# A minibinder for a bacterial nucleotidyltransferase domain

The target was a bacterial polymerase beta nucleotidyltransferase domain-containing protein.

Target sequence: MLITDIKKLLSSVFEKVGIVQFAYFFGSVAKGDNTNLSDIDIAVYLRDVDPMAVFDVKLSLHGDICRALNRNDVDLVVLNTVANNMLIEDIIRHGIVIYDMDSNARENYEVTSLHQAIDFKTQRLAIMGV

Starting binder sequence: NPALLFYAAQVAPHFFTISEDQLKRFYRQWARENGSDVPFEEFYDVNLEVSEVYRALKAKEENQ

Computed backbone of the complex, before any changes:
């Protein structure tokens, strides 16, 4: 499945759902690591989401994505509640933007998230005594 | 583990409709997103306990 197909199929889903502010395709396939068992990894940033509602939104959106792609090997990450700065950095640095309703919001999110990842790495190195 | 309790509260309404394979997928995703090494057994037990509390509270609400 080509990235252009993923963009086309998922743009319709995200527009219909209405709460997706921007999204990435990421993981081994996005990095060019062609494995026969690669999952399709999608990350979304949601506007105005209640953190307590994230699981329900994730279930519903994952189902919509699987139906649109006609696949069941999809991992969906909701960036709004991810605590793992290394995962966020990987998505931002190596992921492909596949949906973007507010480029300023996305760019601000990316800058803020990368600063947080750099601060975390610096703090980790200080603890390790390097 | 506050992050696991917060997650389990969200899962609780769905817990008994989720297959074991789906729950293992949710565990893998949750562990990656939180950078957590909590074993699956603990993840399962916390979700089960919270789901049982949820069901008890819903049963009490229906009797009022």
């Amino acid at each position: 499945m080509l990235i252009t197909d993923i963009k086309k199929l998922l743009s319709s889903v995200f527009e219909k759902v209405g709460i997706v502010q921007f999204a990435y395709f990421f993981g081994s396939v996005a990095k060019g690591d062609n494995t026969n068992l690669s999952d399709i990894d999608i990350a979304v940033y949601l506007r105005d989401v209640d953190p307590m509602a994230v699981f329900d939104v994730k279930l519903s959106l994952h189902g919509d994505i699987c139906r649109a792609l006609n696949r069941n090997d999809v991992d969906l990450v909701v960036l709004n509640t991810v605590a793992n700065n290394m995962l966020i950095e990987d998505i931002i640095r190596h992921g492909i933007v596949i949906y973007d309703m507010d480029s300023n919001a996305r760019e601000n999110y990316e800058v803020t998230s990368l600063h947080q990842a750099i601060d975390f790495k610096t703090q980790r190195l200080a603890i390790m005594g390097v | 583990n506050p992050a696991l309790l917060f997650y389990a509260a969200q899962v609780a309404p769905h817990f008994f409709t989720i297959s074991e394979d789906q729950l293992k997928r949710f565990y893998r995703q949750w562990a990656r997103e939180n950078g957590s090494d909590v074993p699956f057994e603990e993840f399962y037990d916390v979700n089960l306990e919270v789901s049982e509390v949820y069901r008890a509270l819903k049963a009490k609400e229906e009797n009022q």

All structures and changes in binding were predicted by computation, and none was checked by measurement.

## The binder's third helix

The first mutant carried E52→L, at a position in binder helix 3 with no lasting target contact. It was computed to be strongly favorable and became the best design so far. The leucine also stayed clear of the target, while binder R25 and R28 lost polar links to target N72 and D75, so the contacts did not explain the gain.

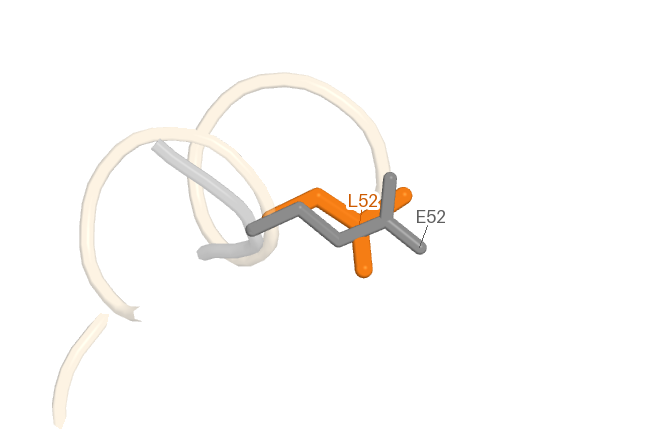
E52→L, with the old side chain gray and the new one orange; target residues, blue in close-ups, were too distant to draw. Each close-up shows one of several predicted models, with close polar atoms joined by dashes; the text goes by what most predictions agree on, which may be fewer bonds.

## The target helix around M52 and F55

Q10→A/R25→N replaced a glutamine that lay against target M52 and F55 and hydrogen-bonded to the F55 backbone, and an arginine that grazed target V74 and D75. The pair was computed to be strongly unfavorable. No reliable binding arrangement emerged, perhaps because alanine lacks the reach and hydrogen bonding of glutamine, though either mutation could have been responsible.

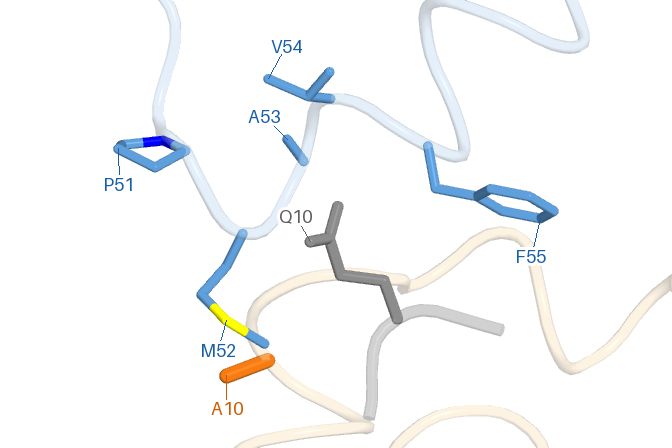
Q10→A, overlaid on the earlier pose, beside target P51 through F55.

In F6→L/F26→I, two binder rings were exchanged: F6 had rested on target P51 and M52, and F26 on target F55 and L59. This was computed to be highly unfavorable. The binder could not be placed with confidence, suggesting that one or both smaller side chains covered this hydrophobic surface poorly.

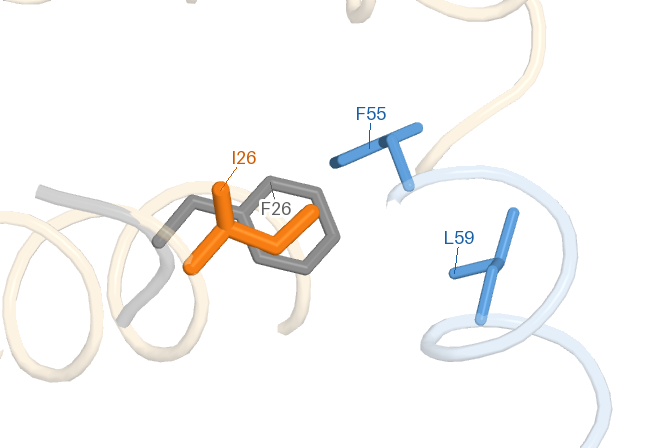
Binder F26→I near target F55 and L59.

V11→A/F26→P altered two residues that touched target F55, with binder F26 also reaching target L59. The computed effect was strongly unfavorable. Alanine still met F55, but proline made no stable contact, and binder F6 and Q10 lost interactions, although binder R25 gained salt bridges to target D39 and D75. Proline may have distorted helix 2 as well as removing a ring.

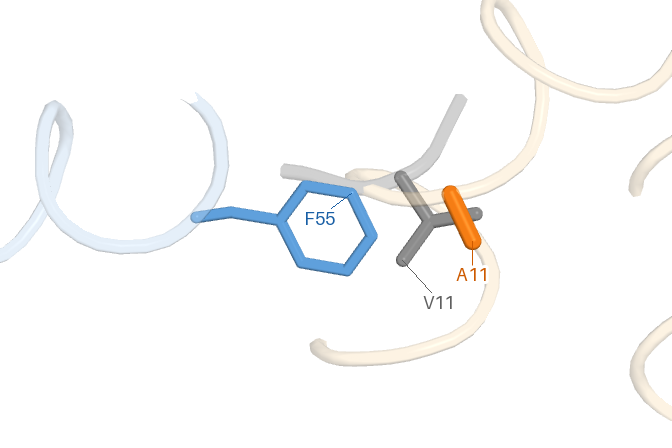
V11→A beside target F55.

The mutant F6→E/A9→I changed the ring on target P51 and M52 and an alanine that only skimmed M52. It was computed to be unfavorable. Glutamate lost the ring's contacts and isoleucine added little, so a likely cause was that a charged group suited this nonpolar patch poorly.

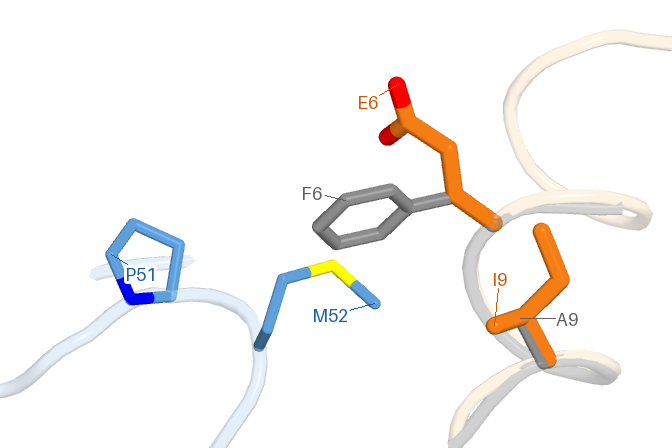
F6→E/A9→I near target P51 and M52.

## The target's D75 strand and N84 loop

F6→K/R32→P removed the same ring, along with an arginine that leaned on target L87 and bonded through its backbone to target N84. Together they were computed to be very unfavorable, and the model gave no dependable complex. A charge on the nonpolar patch or a proline in helix 2 could each account for this.

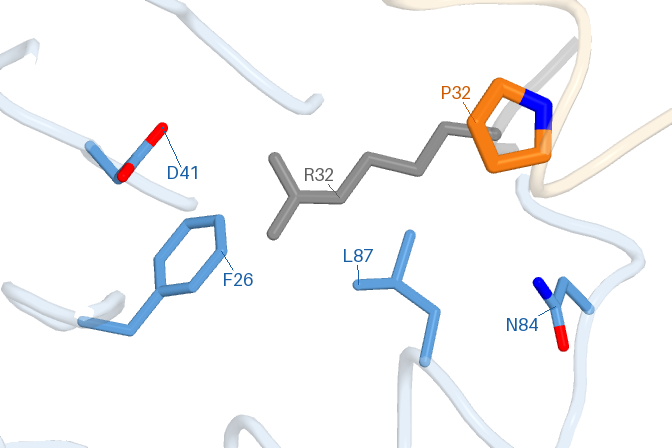
R32→P, overlaid on the earlier pose, with target F26, D41, N84 and L87.

Q29→I/G35→A replaced a glutamine hydrogen-bonded to target K58 and D75 and a loop glycine at the edge of target N84. This mutant was computed to be favorable, and both mutations joined E52→L in the best design so far. Isoleucine packed against D75 and alanine against N84. Binder I18 now reached target L59, and binder R25 and R28 formed salt bridges with D75. These gains may have outweighed the lost hydrogen bonds, but neither mutation was tested alone.

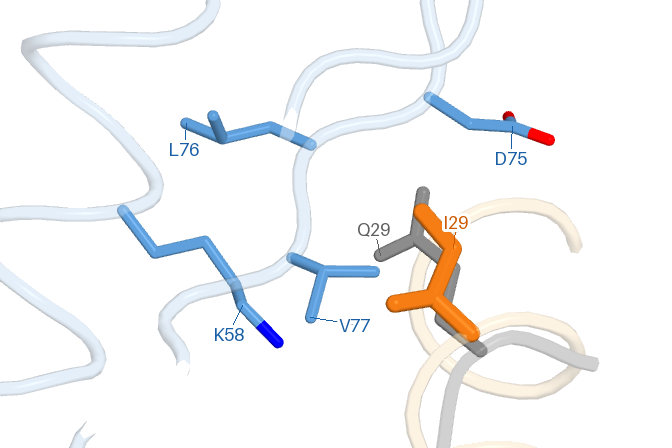
Q29→I among target K58, D75, L76 and V77.

## The target helix from P51 to H62

Q10→V acted on the glutamine that lay over target M52 and F55, by now hydrogen-bonded to the backbone of both V54 and F55. The change was computed to be strongly unfavorable. Valine kept the packing but lost the bonds, and binder I18 left target L59. Hydrophobic contact alone apparently could not replace the amide.

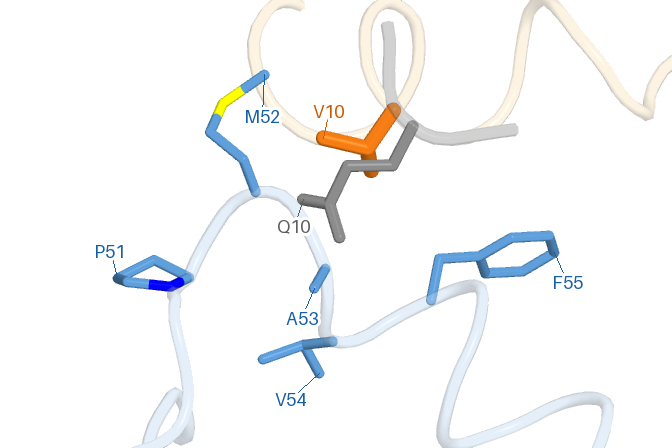
Q10→V beside target P51 through F55.

With Q22→F, a ring replaced a side chain that only brushed target L59. The computed result was unfavorable. Binder F22 and F26 both gained contact with target H62, while binder E33 lost contact with target V77. The rigid ring may have shifted helix 2, gaining packing at one end at a cost to the other.

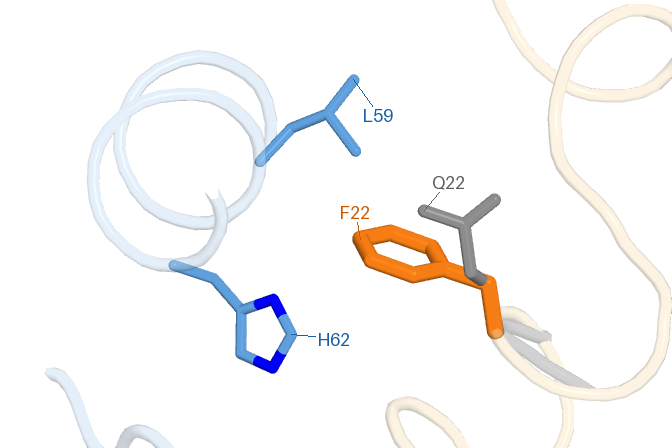
Q22→F near target L59 and H62.

E33→M changed a glutamate that formed a salt bridge with target K58, nestled against target V77 and V82, and paired its backbone with that of target A83 and N84. It was computed to be highly unfavorable, with no convincing placement of the binder. Methionine is similar in length but neutral, which pointed to a need for the negative charge.

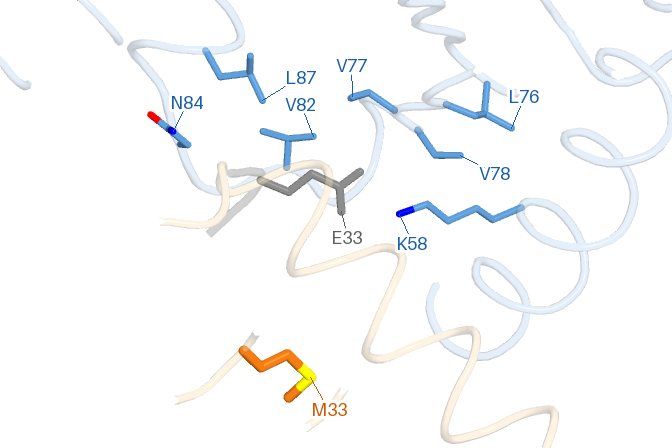
E33→M, overlaid on the earlier pose, near target K58, V77, V82 and N84.

Q10→L/H14→F exchanged the glutamine bonded to the target backbone and a histidine that touched target F55 and L59 and hydrogen-bonded to target D56. The combination was computed to be strongly unfavorable. The binding mode became uncertain, plausibly because neither new side chain could form hydrogen bonds.

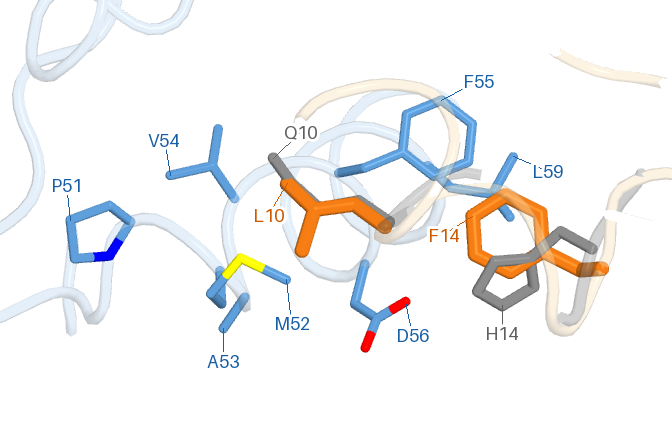
Q10→L/H14→F, overlaid on the earlier pose, near target M52, F55, D56 and L59.

Q10→Y/Q22→V revisited the glutamine on target M52 and F55 and the one bordering target L59. Its computed effect was very unfavorable. Tyrosine kept the packing without the backbone bonds, binder F6 came off target P51 and M52, and binder R25 lost a hydrogen bond to target V74. Helix 2 gained some packing, but the bulky tyrosine may have displaced helix 1.

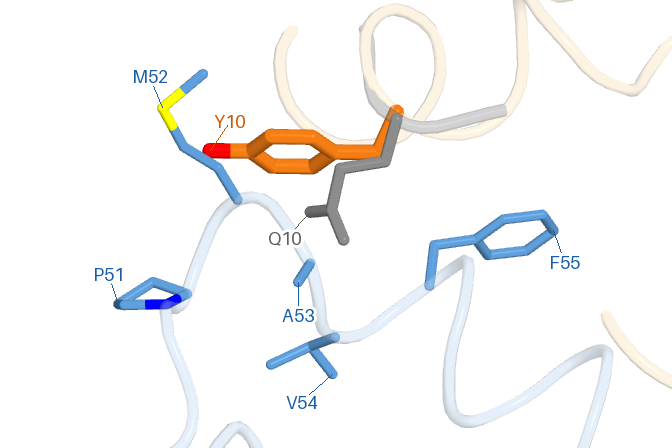
Q10→Y beside target P51 through F55.

## Binder helix 2 and its neighbors in helix 1

E33→V shortened the side chain that reached target K58, V77 and V82. This was computed to be strongly unfavorable, and no well-defined complex was found. As with methionine, loss of the salt bridge was a likely cause.

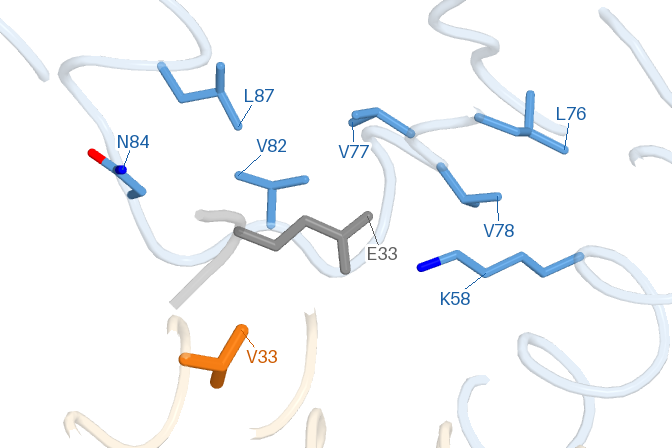
E33→V, overlaid on the earlier pose, near target K58, V77, V82 and N84.

R25→Y replaced an arginine that, in the best design so far, formed salt bridges with target D39 and D75, lay against D73 and bonded to the V74 backbone. The mutation was computed to be highly unfavorable. The binder's position was left unresolved, probably because a neutral ring could not complement this cluster of acids.

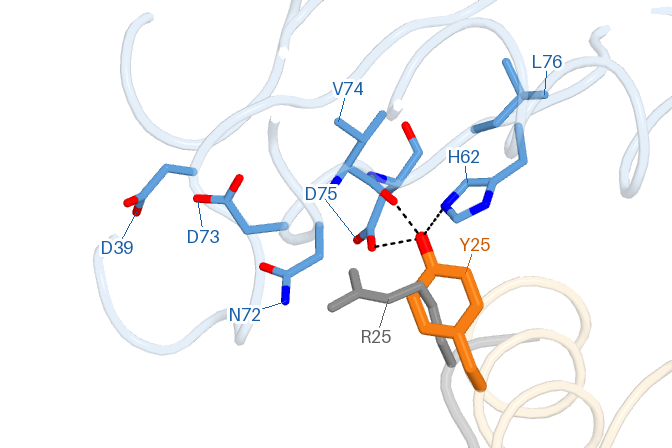
R25→Y near target D39, D73, V74 and D75.

E20→Y altered a helix 2 residue with no persistent target contact. It was computed to be roughly neutral and was not kept. Tyrosine did not engage the target either, which probably explained the tolerance.

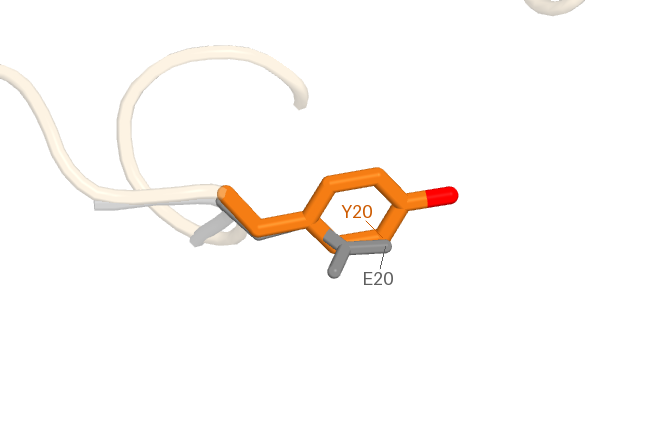
E20→Y, with no target residue near enough to draw.

In R25→Y/E33→R, the partner of target D39 and D75 changed together with the partner of target K58. The outcome was computed to be strongly unfavorable, with no trustworthy bound structure. Arginine would be expected to repel K58, but R25→Y alone had already been very costly.

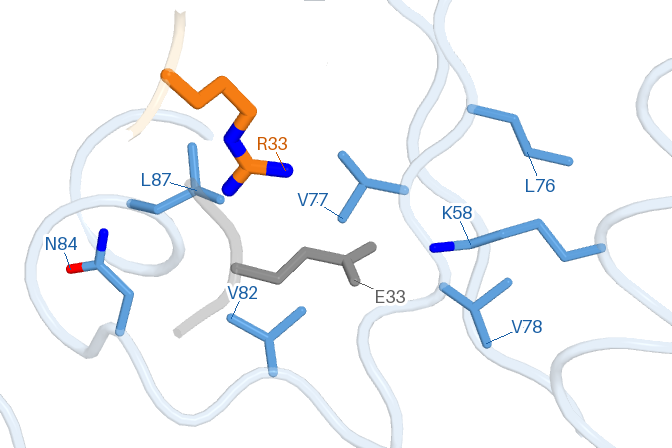
E33→R, overlaid on the earlier pose, near target K58, V77, V82 and N84.

V11→W/E33→V enlarged the valine on target F55 and removed the glutamate paired with target K58. This mutant was computed to be very unfavorable and could not be positioned reliably. E33→V had done the same by itself, so little could be learned about tryptophan.

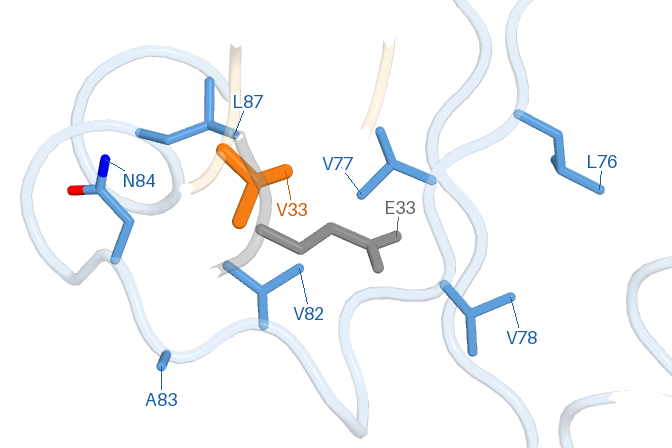
E33→V near target V77, V82, A83 and N84.

Y7→F/Q22→L took the hydroxyl from a ring resting on target F55 and replaced the glutamine at the fringe of target L59. The pair was computed to be favorable and was carried into the best design so far. Phenylalanine kept the F55 contact, and leucine lightly touched target L59 and H62. Lower polarity may have suited this largely hydrophobic surface, but the contacts changed little and the credit could not be divided.

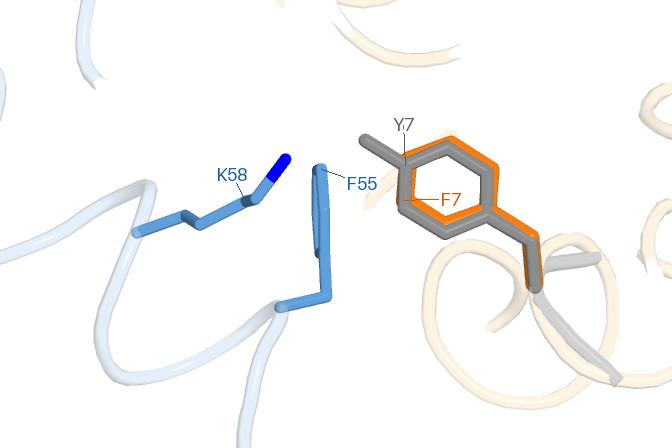
Y7→F beside target F55 and K58.

E33→I put a branched hydrocarbon in place of the glutamate that met target K58, V77 and V82. It was computed to be strongly unfavorable. No clear binding mode remained, again suggesting that nonpolar bulk could not substitute for the charge.

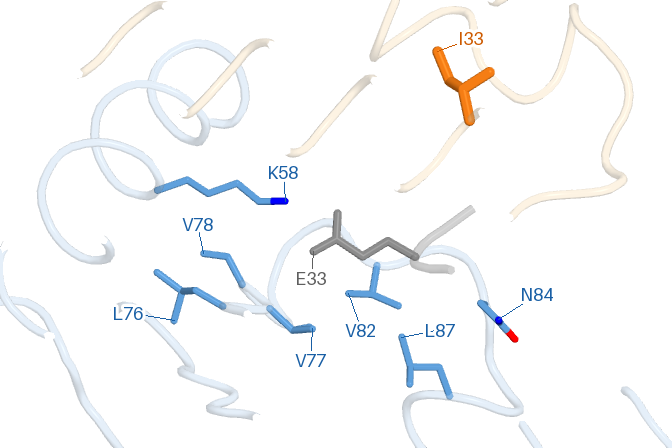
E33→I, overlaid on the earlier pose, near target K58, V77, V82 and N84.

## The whole interface

The best design overall carried Y7→F/Q22→L/Q29→I/G35→A/E52→L. Relative to the start, this set was computed to be strongly favorable, and its interface was predicted with confidence.

Final binder sequence: NPALLFFAAQVAPHFFTISEDLLKRFYRIWARENASDVPFEEFYDVNLEVSLVYRALKAKEENQ

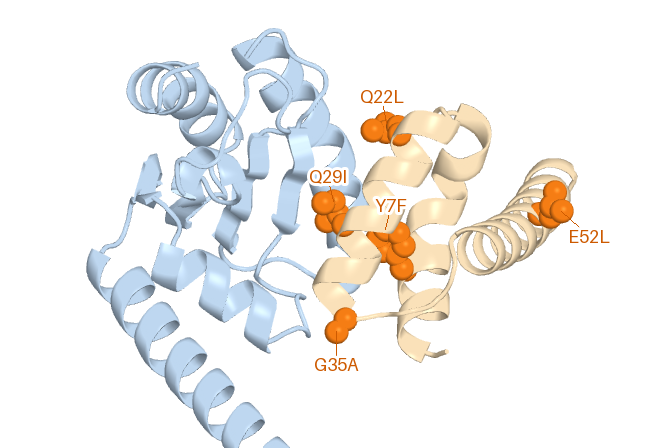
The final complex, with the target pale blue, the binder pale orange and side chains that differed from the start as orange spheres.

The predictions favored a binder that covered the target's P51, M52, F55 and L59 with hydrophobic side chains: aromatic rings at binder positions 6, 7 and 26, supported by V11 and I18. They also favored specific polar partners. Binder Q10 bonded to the target backbone at V54 and F55, binder R25 paired with target D39 and D75, and binder E33 paired with target K58. Single mutations supported each of these three.

Evidence for binder H14 at target D56, and binder R32 at target N84 and L87, came only from double mutants. The same held for the rings and for the nonpolar binder residues L22, I29 and A35. Binder L52 was favored without any lasting target contact.

The predictions argued against trading those polar partners for hydrophobic bulk and against a phenylalanine at binder position 22. Less directly, they argued against a charge at position 6 or a proline in helix 2.